Changing a minibinder against a type I restriction modification specificity protein

The target is a type I restriction modification DNA specificity domain-containing protein from Actinomycetes.

Target sequence: MSVLETLDFQPMLITDVFESMTASKAWYDKSKLCLSGVPVFPFVSRTKASNGVDSFCPRQDKAPEAGNAMTIGLDTQTIGYQPVPFYTSQNIQVLRHVRLNESNALVLSSLIQEQMGKFSWGGNGATLGRLKKTRIMVPALTAADGTIEADWDGMDRLGAELLDQVVTQTHSARETRLADDDTLPELRFEPMLIDELFIQHRGKQATRSDSGKTPYVVAASRHNSQVGFVDEQPLFPGKWLAMVNTGAGGVGYCTYQPVPFWGSNNVTALEPRYADASESALMFLAGCVRLQTFGKFSYGNIANMRRLGRTRIMVPVITNAEGEDVVDWEGMSAYGHALRVRVERAITPVLGSLS

Starting binder, the first baseline: MSRFEYKFLRRALSEGPERKIYEKMKRGEPVTLQEYLQFSYVVDLLEQAINEAEEEGEEISEEDLENLADLQDLILDVAERF

Predicted complex (target, then binder):
């Protein structure tokens, strides 16, 4: 059940949701700003871009507005959340509540924006009067005495969910632009021993079970090397690689296993030595292992653990501050994320409905 | 509508740099290590997406499954010669 489905939306005046709504006390005409000094304070105007932030300015003779506030530009109906102290142009309303934070501000901004979009703003002073009478549909609770109060805990939860979605979309959009750009950077490859990258673990034969819940990873080159399930506790944790060491699937075939699994005796599990390795980086390395070991072992040259561990494979590296080549974990992660965004776009239907 | 009712590989190949890598592989032309890994990674992502869709109860078209299998065979054929 999504957070949205757990919340009860009720109409409340904006002025009943917030503790205060007042005209900015730290306003200037932009042309009158002192420009001497370090421009560290946001200057919030009626612009619709950049969360209302028009520019930055140095400290002015008036004290700035305290951070952690929402701003509404009356003329343009622009809404923003200001986490740090700031200055404003004329006609900016500042809204405050002790519970306000980045997460719930995302929720409140959306709800206020939707309501303000329904009204034609015009004339002097009437815009503020209209704002004071504006109700928004907001998550709310009925108190024991029957009064309606904003559900700040609910907005925190909803805001956290939305913020996570925005971060994911922004990250995906950046990776899409990188993936669509013919200038996608090449990775630099150098040889490293498999034992420098991984700790090897031998699998164990088990019997498949229709009622089992642990993935059974075997010597197969399809379905992420999974052939059903076993009714055993997992032998290996997730976020490891699995490599075929013998059998019909072809020695050297290698896959990333996202969840805890059972590897058969034909499988060598590869535990990454870098504990913070991302899924994208590990999937990349599975390809590196696969490419450079598949078909390279035979009856007279089997892939026992010692021989595998001494095998060198080309992997992405970066030179650290000490001048040493180390595995480029971040480069692989960024590269894989860009490819994931591209694939997801290619397989997702165009022009879905908003819901 | 299932996200896999379209020919996803055909779309990805026609709209991305992996098309050129695929054509090189099909013609038996040399590919660089990075070209190979880029293509192989995309195929792994396609398999992951299909597996996730099947776990969610989506039906995957036979054509999409055949396309994935063909790509996986191509990747292994190239790796064997690499």
């Amino acid at each position: 059940m999504s957070v949205l489905e757990t919340l009860d939306f009720q109409p409340m005046l904006i002025t009943d949701v917030f503790e205060s709504m007042t005209a900015s006390k730290a306003w200037y005409d932009k042309s009158k700003l002192c420009l001497s000094g370090v421009p560290v304070f946001p200057f919030v105007s009626r612009t619709k871009a950049s969360n209302g932030v028009d520019s930055f300015c140095p400290r002015q003779d008036k004290a700035p507005e305290a951070g952690n506030a929402m701003t509404i530009g009356l003329d343009t109906q622009t809404i923003g959340y200001q986490p740090v102290p700031f200055y404003t142009s004329q006609n900016i309303q500042v809204l405050r509540h002790v519970r306000l934070n980045e997460s719930n501000a995302l929720v409140l901004s959306s709800l206020i924006q939707e309501q303000m979009g329904k009204f034609s703003w015009g004339g002097n002073g009437a815009t503020l009067g209209r704002l004071k009478k504006t109700r928004i549909m907001v998550p709310a609770l009925t108190a024991a005495d029957g009064t309606i109060e904003a559900d700040w805990d609910g907005m925190d939860r909803l805001g956290a969910e939305l913020l996570d979605q925005v971060v994911t979309q922004t990250h995906s959009a950046r990776e899409t632009r990188l993936a669509d750009d013919d200038t996608l950077p090449e990775l630099r490859f150098e040889p490293m021993l498999i034992d420098e990258l991984f700790i090897q673990h031998r699998g164990k034969q088990a019997t498949r079970s229709d009622s089992g819940k642990t993935p059974y990873v075997v010597a197969a080159s399809r379905h992420n090397s999974q052939v059903g399930f076993v009714d055993e506790q997992p032998l290996f944790p997730g976020k490891w690689l699995a490599m075929v060491n013998t059998g019909a699937g072809g020695v050297g075939y290698c896959t990333y296993q996202p969840v805890p699994f059972w590897g058969s005796n034909n499988v060598t599990a590869l535990e990454p030595r870098y504990a913070d390795a991302s899924e994208s980086a590990l999937m990349f390395l599975a390809g590196c292992v696969r490419l450079q070991t598949f078909g390279k072992f035979s009856y007279g040259n089997i892939a026992n653990m010692r021989r595998l561990g001494r095998t060198r494979i080309m992997v992405p590296v970066i030179t650290n501050a000490e001048g040493e080549d180390v595995v480029d974990w971040e480069g692989m992660s960024a590269y894989g994320h860009a490819l994931r965004v591209r694939v997801e776009r290619a397989i997702t239907p165009v022009l879905g409905s908003l819901s | 509508m299932s996200r896999f009712e379209y020919k996803f590989l055909r779309r990805a190949l026609s709209e991305g740099p992996e098309r050129k890598i695929y054509e090189k592989m099909k013609r038996g032309e040399p590919v660089t290590l990075q070209e190979y890994l880029q293509f192989s990674y995309v195929v792994d992502l396609l398999e992951q997406a299909i597996n996730e869709a099947e776990e969610e109860g989506e039906e995957i078209s036979e054509e999409d499954l055949e396309n994935l299998a063909d790509l996986q065979d191509l990747i292994l054929d190239v790796a064997e010669r690499f």

All structures and all gains or losses in binding come from computation, and none has been checked by experiment.

Problem: How does Y41E/L76I, in the binder's third and fourth helices, compare with the baseline?

Solution: It is predicted to be severely damaging. In the baseline, Y41 hydrogen-bonds to the backbone of target S280 and nestles among M283, F284, G336 and L339, while binder L76 meets target Y253, R290 and F294. The variant cannot be placed reliably, so its contacts are unknown. A charge in the largely nonpolar tyrosine site is a plausible cause, though neither change is isolated.

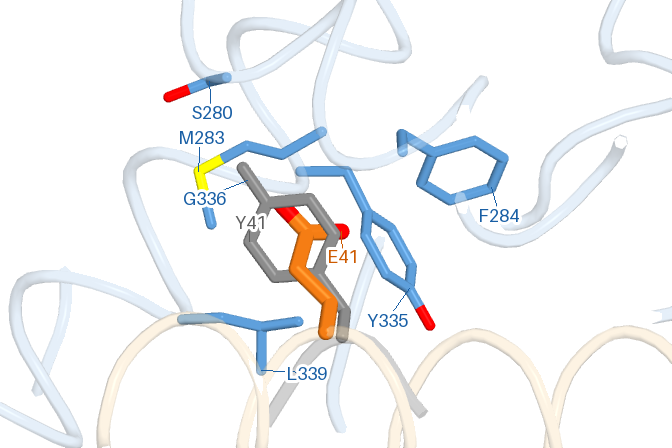
Y41E with target S280, M283, F284 and L339, showing the old side chain in gray, the new in orange and target residues in blue. The close-ups each come from a single predicted structure, whose polar contacts are dashed; the text counts only contacts that most of the models share.

Problem: What follows from L46I/L76V, in the same two helices?

Solution: The predicted effect is negative, so the baseline stays. I46 only grazes target V343, where leucine rests, and V76 keeps target F294 but loses Y253 and R290. Either loss of packing could be responsible.

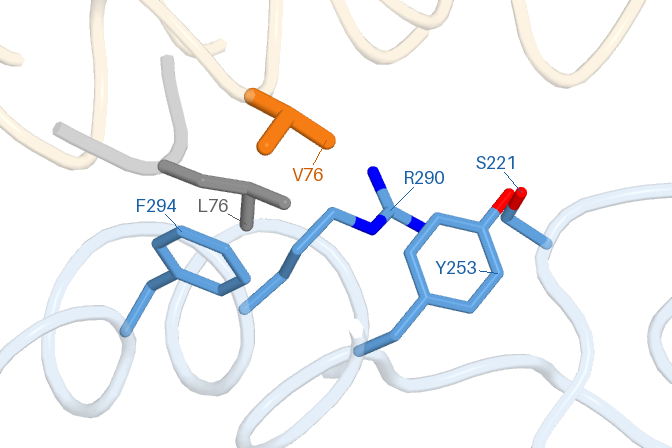
L76V with target S221, Y253, R290 and F294.

Problem: How does I75V/A79I, in the fourth helix, fare?

Solution: The modelled interface improves, and this variant becomes the baseline. I79 keeps alanine's contacts with target L291 and F294 and adds R290, although a backbone hydrogen bond to K296 disappears. Binder position 75 gives up only a marginal contact with target R290. Fuller nonpolar packing at 79 is a reasonable explanation, but the two changes cannot be credited separately.

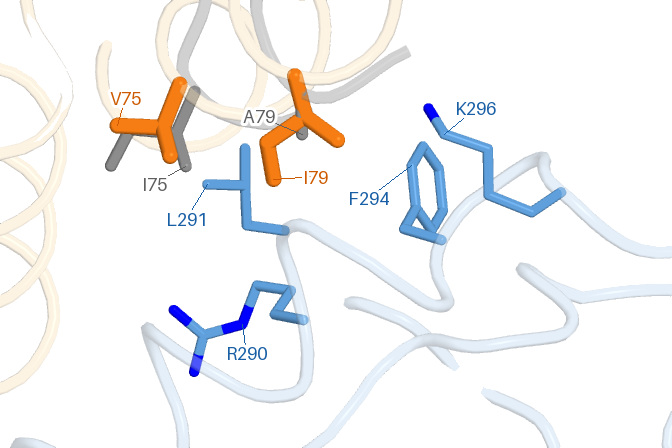
I75V/A79I with target R290, L291, F294 and K296.

Problem: What does A69W do, earlier in that helix?

Solution: It is expected to enhance affinity and is carried forward. Alanine scarcely reaches target R222, whereas tryptophan lies against it. A broad aromatic ring suits arginine's long chain and flat, charged tip, which probably outweighs the packing lost elsewhere by binder F8 and Q38.

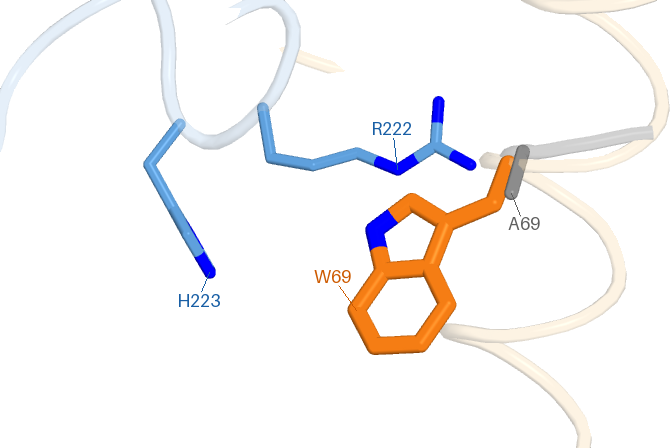
A69W with target R222 and H223.

Problem: What is the effect of Y41H, in the third helix?

Solution: The modelled interface deteriorates sharply, and tyrosine stays. Histidine still contacts target M283, F284, G336 and L339, but loses both the packing and the backbone hydrogen bond with S280. A ring alone seems insufficient, as this site apparently also needs tyrosine's length and hydroxyl group.

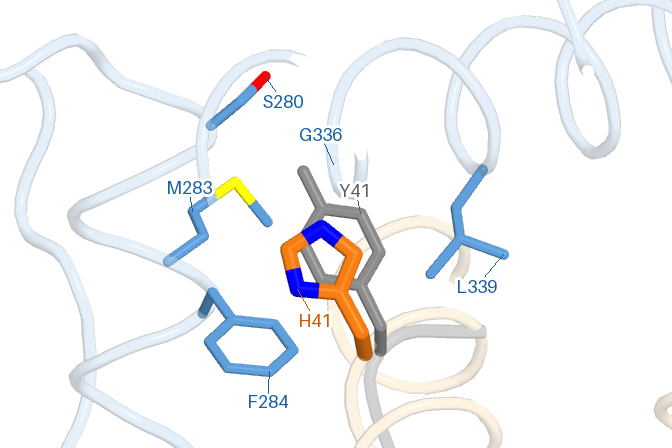
Y41H with target S280, M283, F284, G336 and L339.

Problem: How does G16L, in the loop before the second helix, affect the design?

Solution: This change is predicted to be advantageous and joins the baseline. Glycine has no lasting contact, while leucine covers R342, V343 and A346 on a target helix. Nearby, binder A12 settles against target A346 and I347, and binder R11 hydrogen-bonds to the backbone of target A346. Leucine appears to fill an unused patch and help seat the binder's first helix.

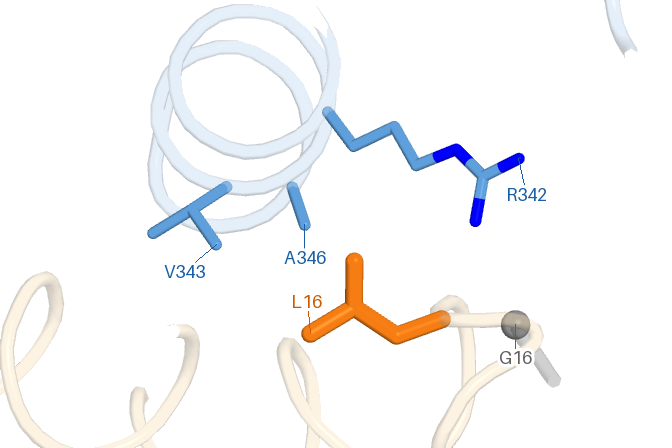
G16L with target R342, V343 and A346.

Problem: What happens with Y41G/E56M, both in the third helix?

Solution: The pair is expected to reduce affinity and is dropped. Glycine retains only a faint contact with target L339 in place of tyrosine's packing and hydrogen bond. M56 reaches target T170, where glutamate has no stable partner, and the binder shifts. Emptying the tyrosine site probably costs more than the new contact returns.

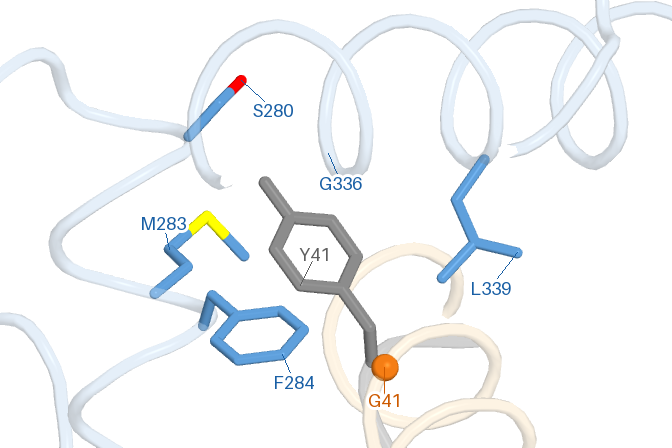
Y41G with target S280, M283, F284, G336 and L339.

Problem: How does the loop change L16E compare with the baseline?

Solution: The predicted effect is strongly negative. Glutamate might seem a natural partner for target R342, yet it hardly meets that residue and forms no salt bridge. Leucine's packing disappears, along with the supporting contacts of binder R11 and A12. Nonpolar coverage appears to matter more here than opposite charge.

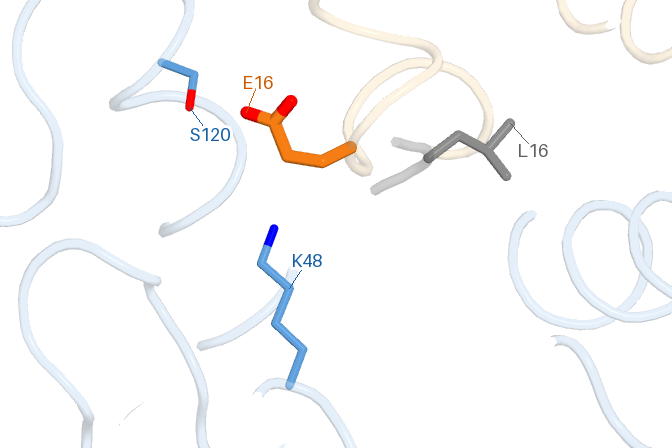
L16E with target K48 and S120, the old binder overlaid on the new pose.

Problem: What does L16F do at the same position?

Solution: It is predicted to be damaging. Phenylalanine keeps target R342 but misses V343 and A346, and binder A12 and P17 also lose packing. Being hydrophobic is apparently not enough, and the flat ring may fit less well than branched leucine.

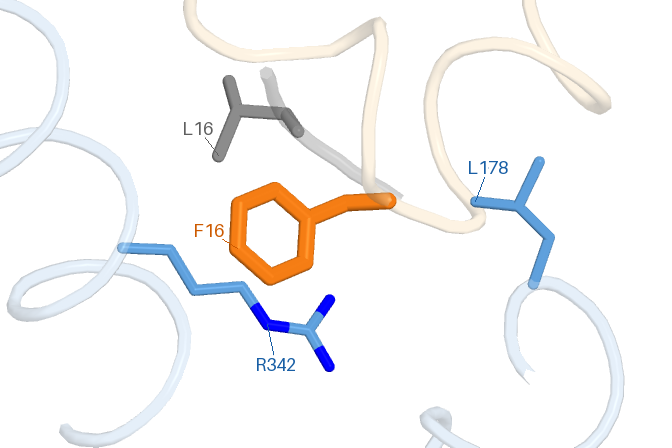
L16F with target L178 and R342, the old binder overlaid on the new pose.

Problem: What results from L16R?

Solution: The modelled interface deteriorates, so leucine remains. Arginine merely brushes target R342 and R345, and binder A12 and P17 lose their packing. A long cationic side chain is probably a poor substitute on a nonpolar patch bordered by arginines.

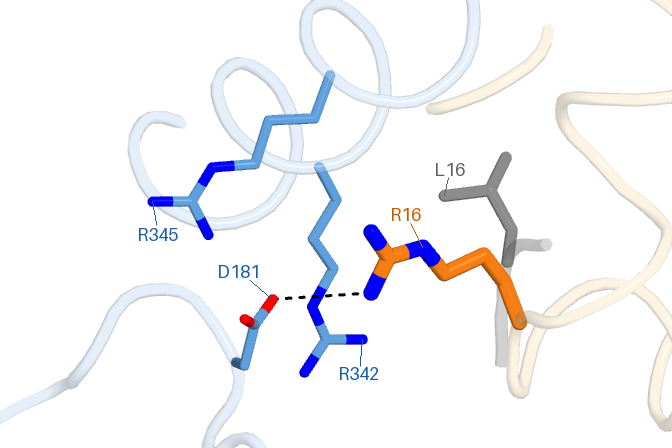
L16R with target D181, R342 and R345, the old binder superimposed on the new pose.

Problem: How does I79Q, in the fourth helix, fare?

Solution: It is expected to reduce affinity, and isoleucine is kept. Glutamine retains target L291 and F294 and also reaches R290, so its contacts alone do not explain the result. Its polar amide may suit these hydrophobic neighbours poorly. Elsewhere, binder Q34 loses its hydrogen bonds to the backbone of target P185 and L187.

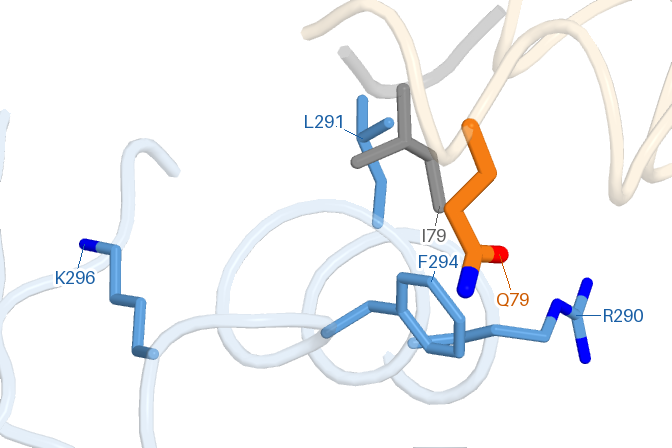
I79Q with target R290, L291, F294 and K296.

Problem: What is the effect of L16K, in the loop?

Solution: Lysine is predicted to be highly damaging. It touches target R342, bringing like charges together, and gives up leucine's contacts with V343 and A346. Binder A12 and P17 again lose packing. Repulsion may compound the poor fit, but charge sign cannot be the whole story, since glutamate also fares very badly.

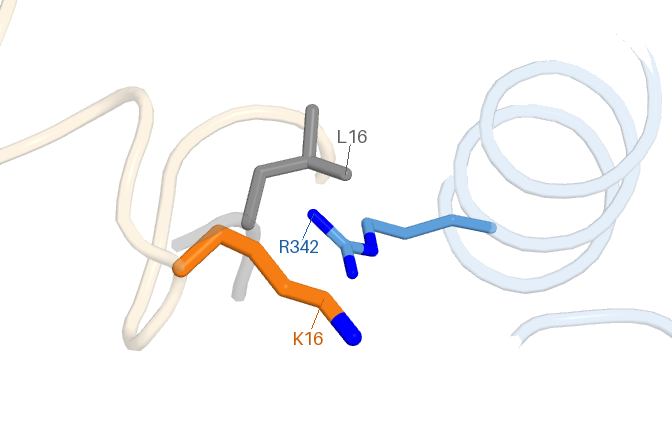
L16K with target R342, the old binder superimposed on the new pose.

Problem: What follows from N51D/W69A, in the third and fourth helices?

Solution: The predicted effect is negative, and the baseline holds. Alanine surrenders most of the contact with target R222, while D51 loses asparagine's light touch on target H223 and N224. Binder Q34 also loses hydrogen bonds. This agrees with the earlier gain from A69W, although N51D may contribute.

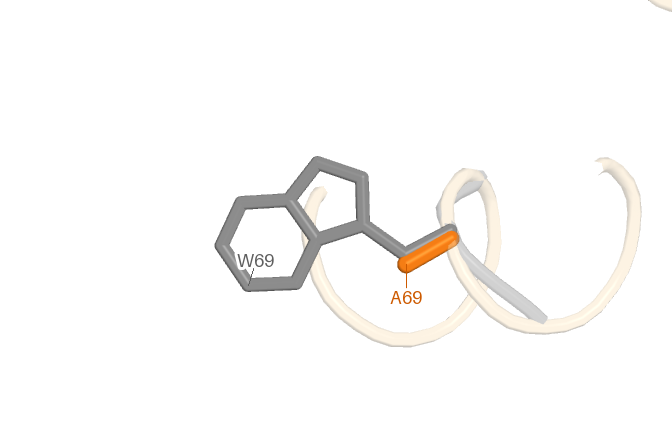
W69A, with the old binder overlaid on the new pose and no target residue near enough to draw.

Problem: How does Y36F/L45Y, in the third helix, affect the design?

Solution: The modelled interface deteriorates greatly. F36 rests on target L291 as tyrosine does. Y45 keeps target M283, R340 and V343, loses L339 and gains a hydrogen bond to E344. The larger, more polar side chain may sit awkwardly in leucine's place, though removing the hydroxyl at binder position 36 could also matter. A new hydrogen bond does not guarantee a gain.

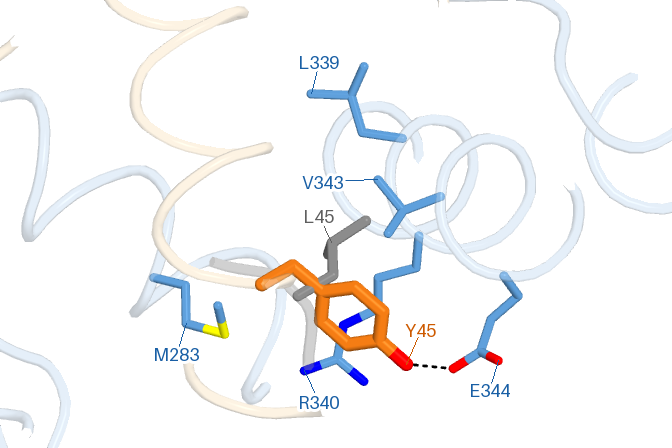
L45Y with target M283, L339, R340, V343 and E344.

Problem: What happens with L33I/L45F, in the same helix?

Solution: This variant is predicted to be damaging and is set aside. I33 still meets target F189, L291 and M314, and F45 still meets target M283, L339, R340 and V343. Unchanged partners leave the result unexplained, though leucine's shape may fit better at either site.

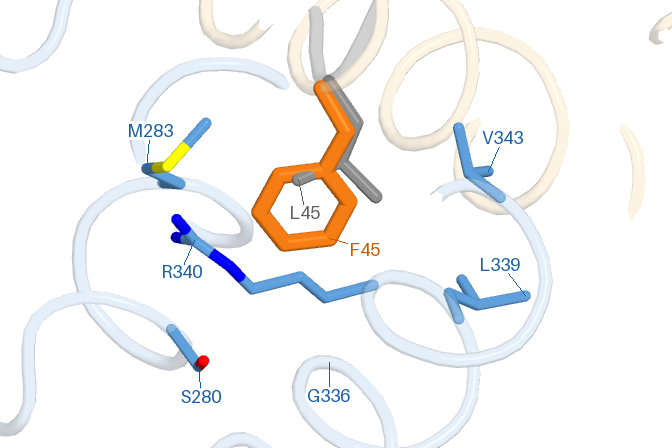
L45F with target M283, L339, R340 and V343.

Problem: How does L16A, in the loop, compare with the baseline?

Solution: It is expected to reduce affinity, so leucine stays. Alanine only skims target R342 and misses V343 and A346. The binder shifts, with its A12 leaving target I347 and its L46 leaving target V343. A methyl group seems too short to span the patch.

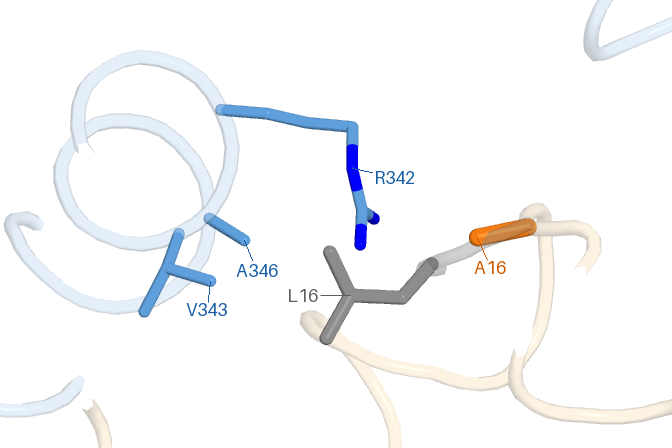
L16A with target R342, V343 and A346.

The best design overall carries G16L/A69W/I75V/A79I. Its interface is modelled with confidence and is predicted to be far better than that of the starting binder.

Final sequence: MSRFEYKFLRRALSELPERKIYEKMKRGEPVTLQEYLQFSYVVDLLEQAINEAEEEGEEISEEDLENLWDLQDLVLDVIERF

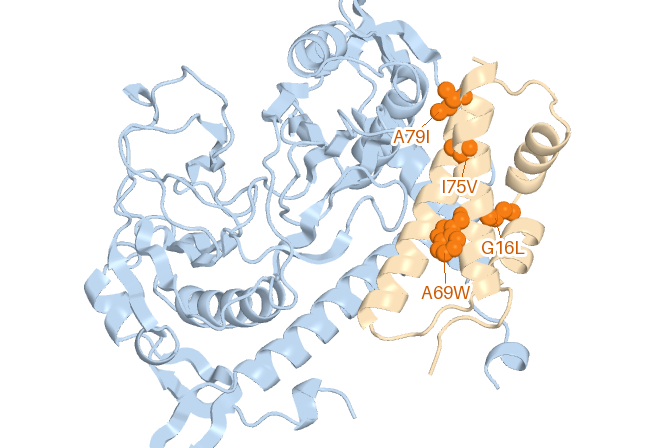
The final complex, with the target pale blue, the binder pale orange and side chains that differ from the start as orange spheres.

The predictions favor an interface built around the binder's third helix. Tyrosine at 41 combines nonpolar packing with a hydrogen bond to the backbone of target S280. Binder leucines 33, 37, 45 and 46 cover a hydrophobic surface that includes target F189, M283, F284 and V343, although L37 is never varied and the others change only in pairs. Polar contacts, also not tested directly, surround this core: binder Q34, Q38, S40, E47 and Q48 make hydrogen bonds, and binder E18, D44 and D73 form salt bridges with target R342, R290 and R222, respectively.

On the flanks, the predictions favor leucine at binder position 16 for target R342, V343 and A346, tryptophan at 69 for target R222, and isoleucine at 79 for target L291 and F294, probably alongside leucine at 76. They argue against charged, tiny or aromatic residues at 16, histidine at 41 and glutamine at 79. Less certainly, because the evidence comes from paired changes, they also argue against glycine or glutamate at 41 and aromatic rings at 45.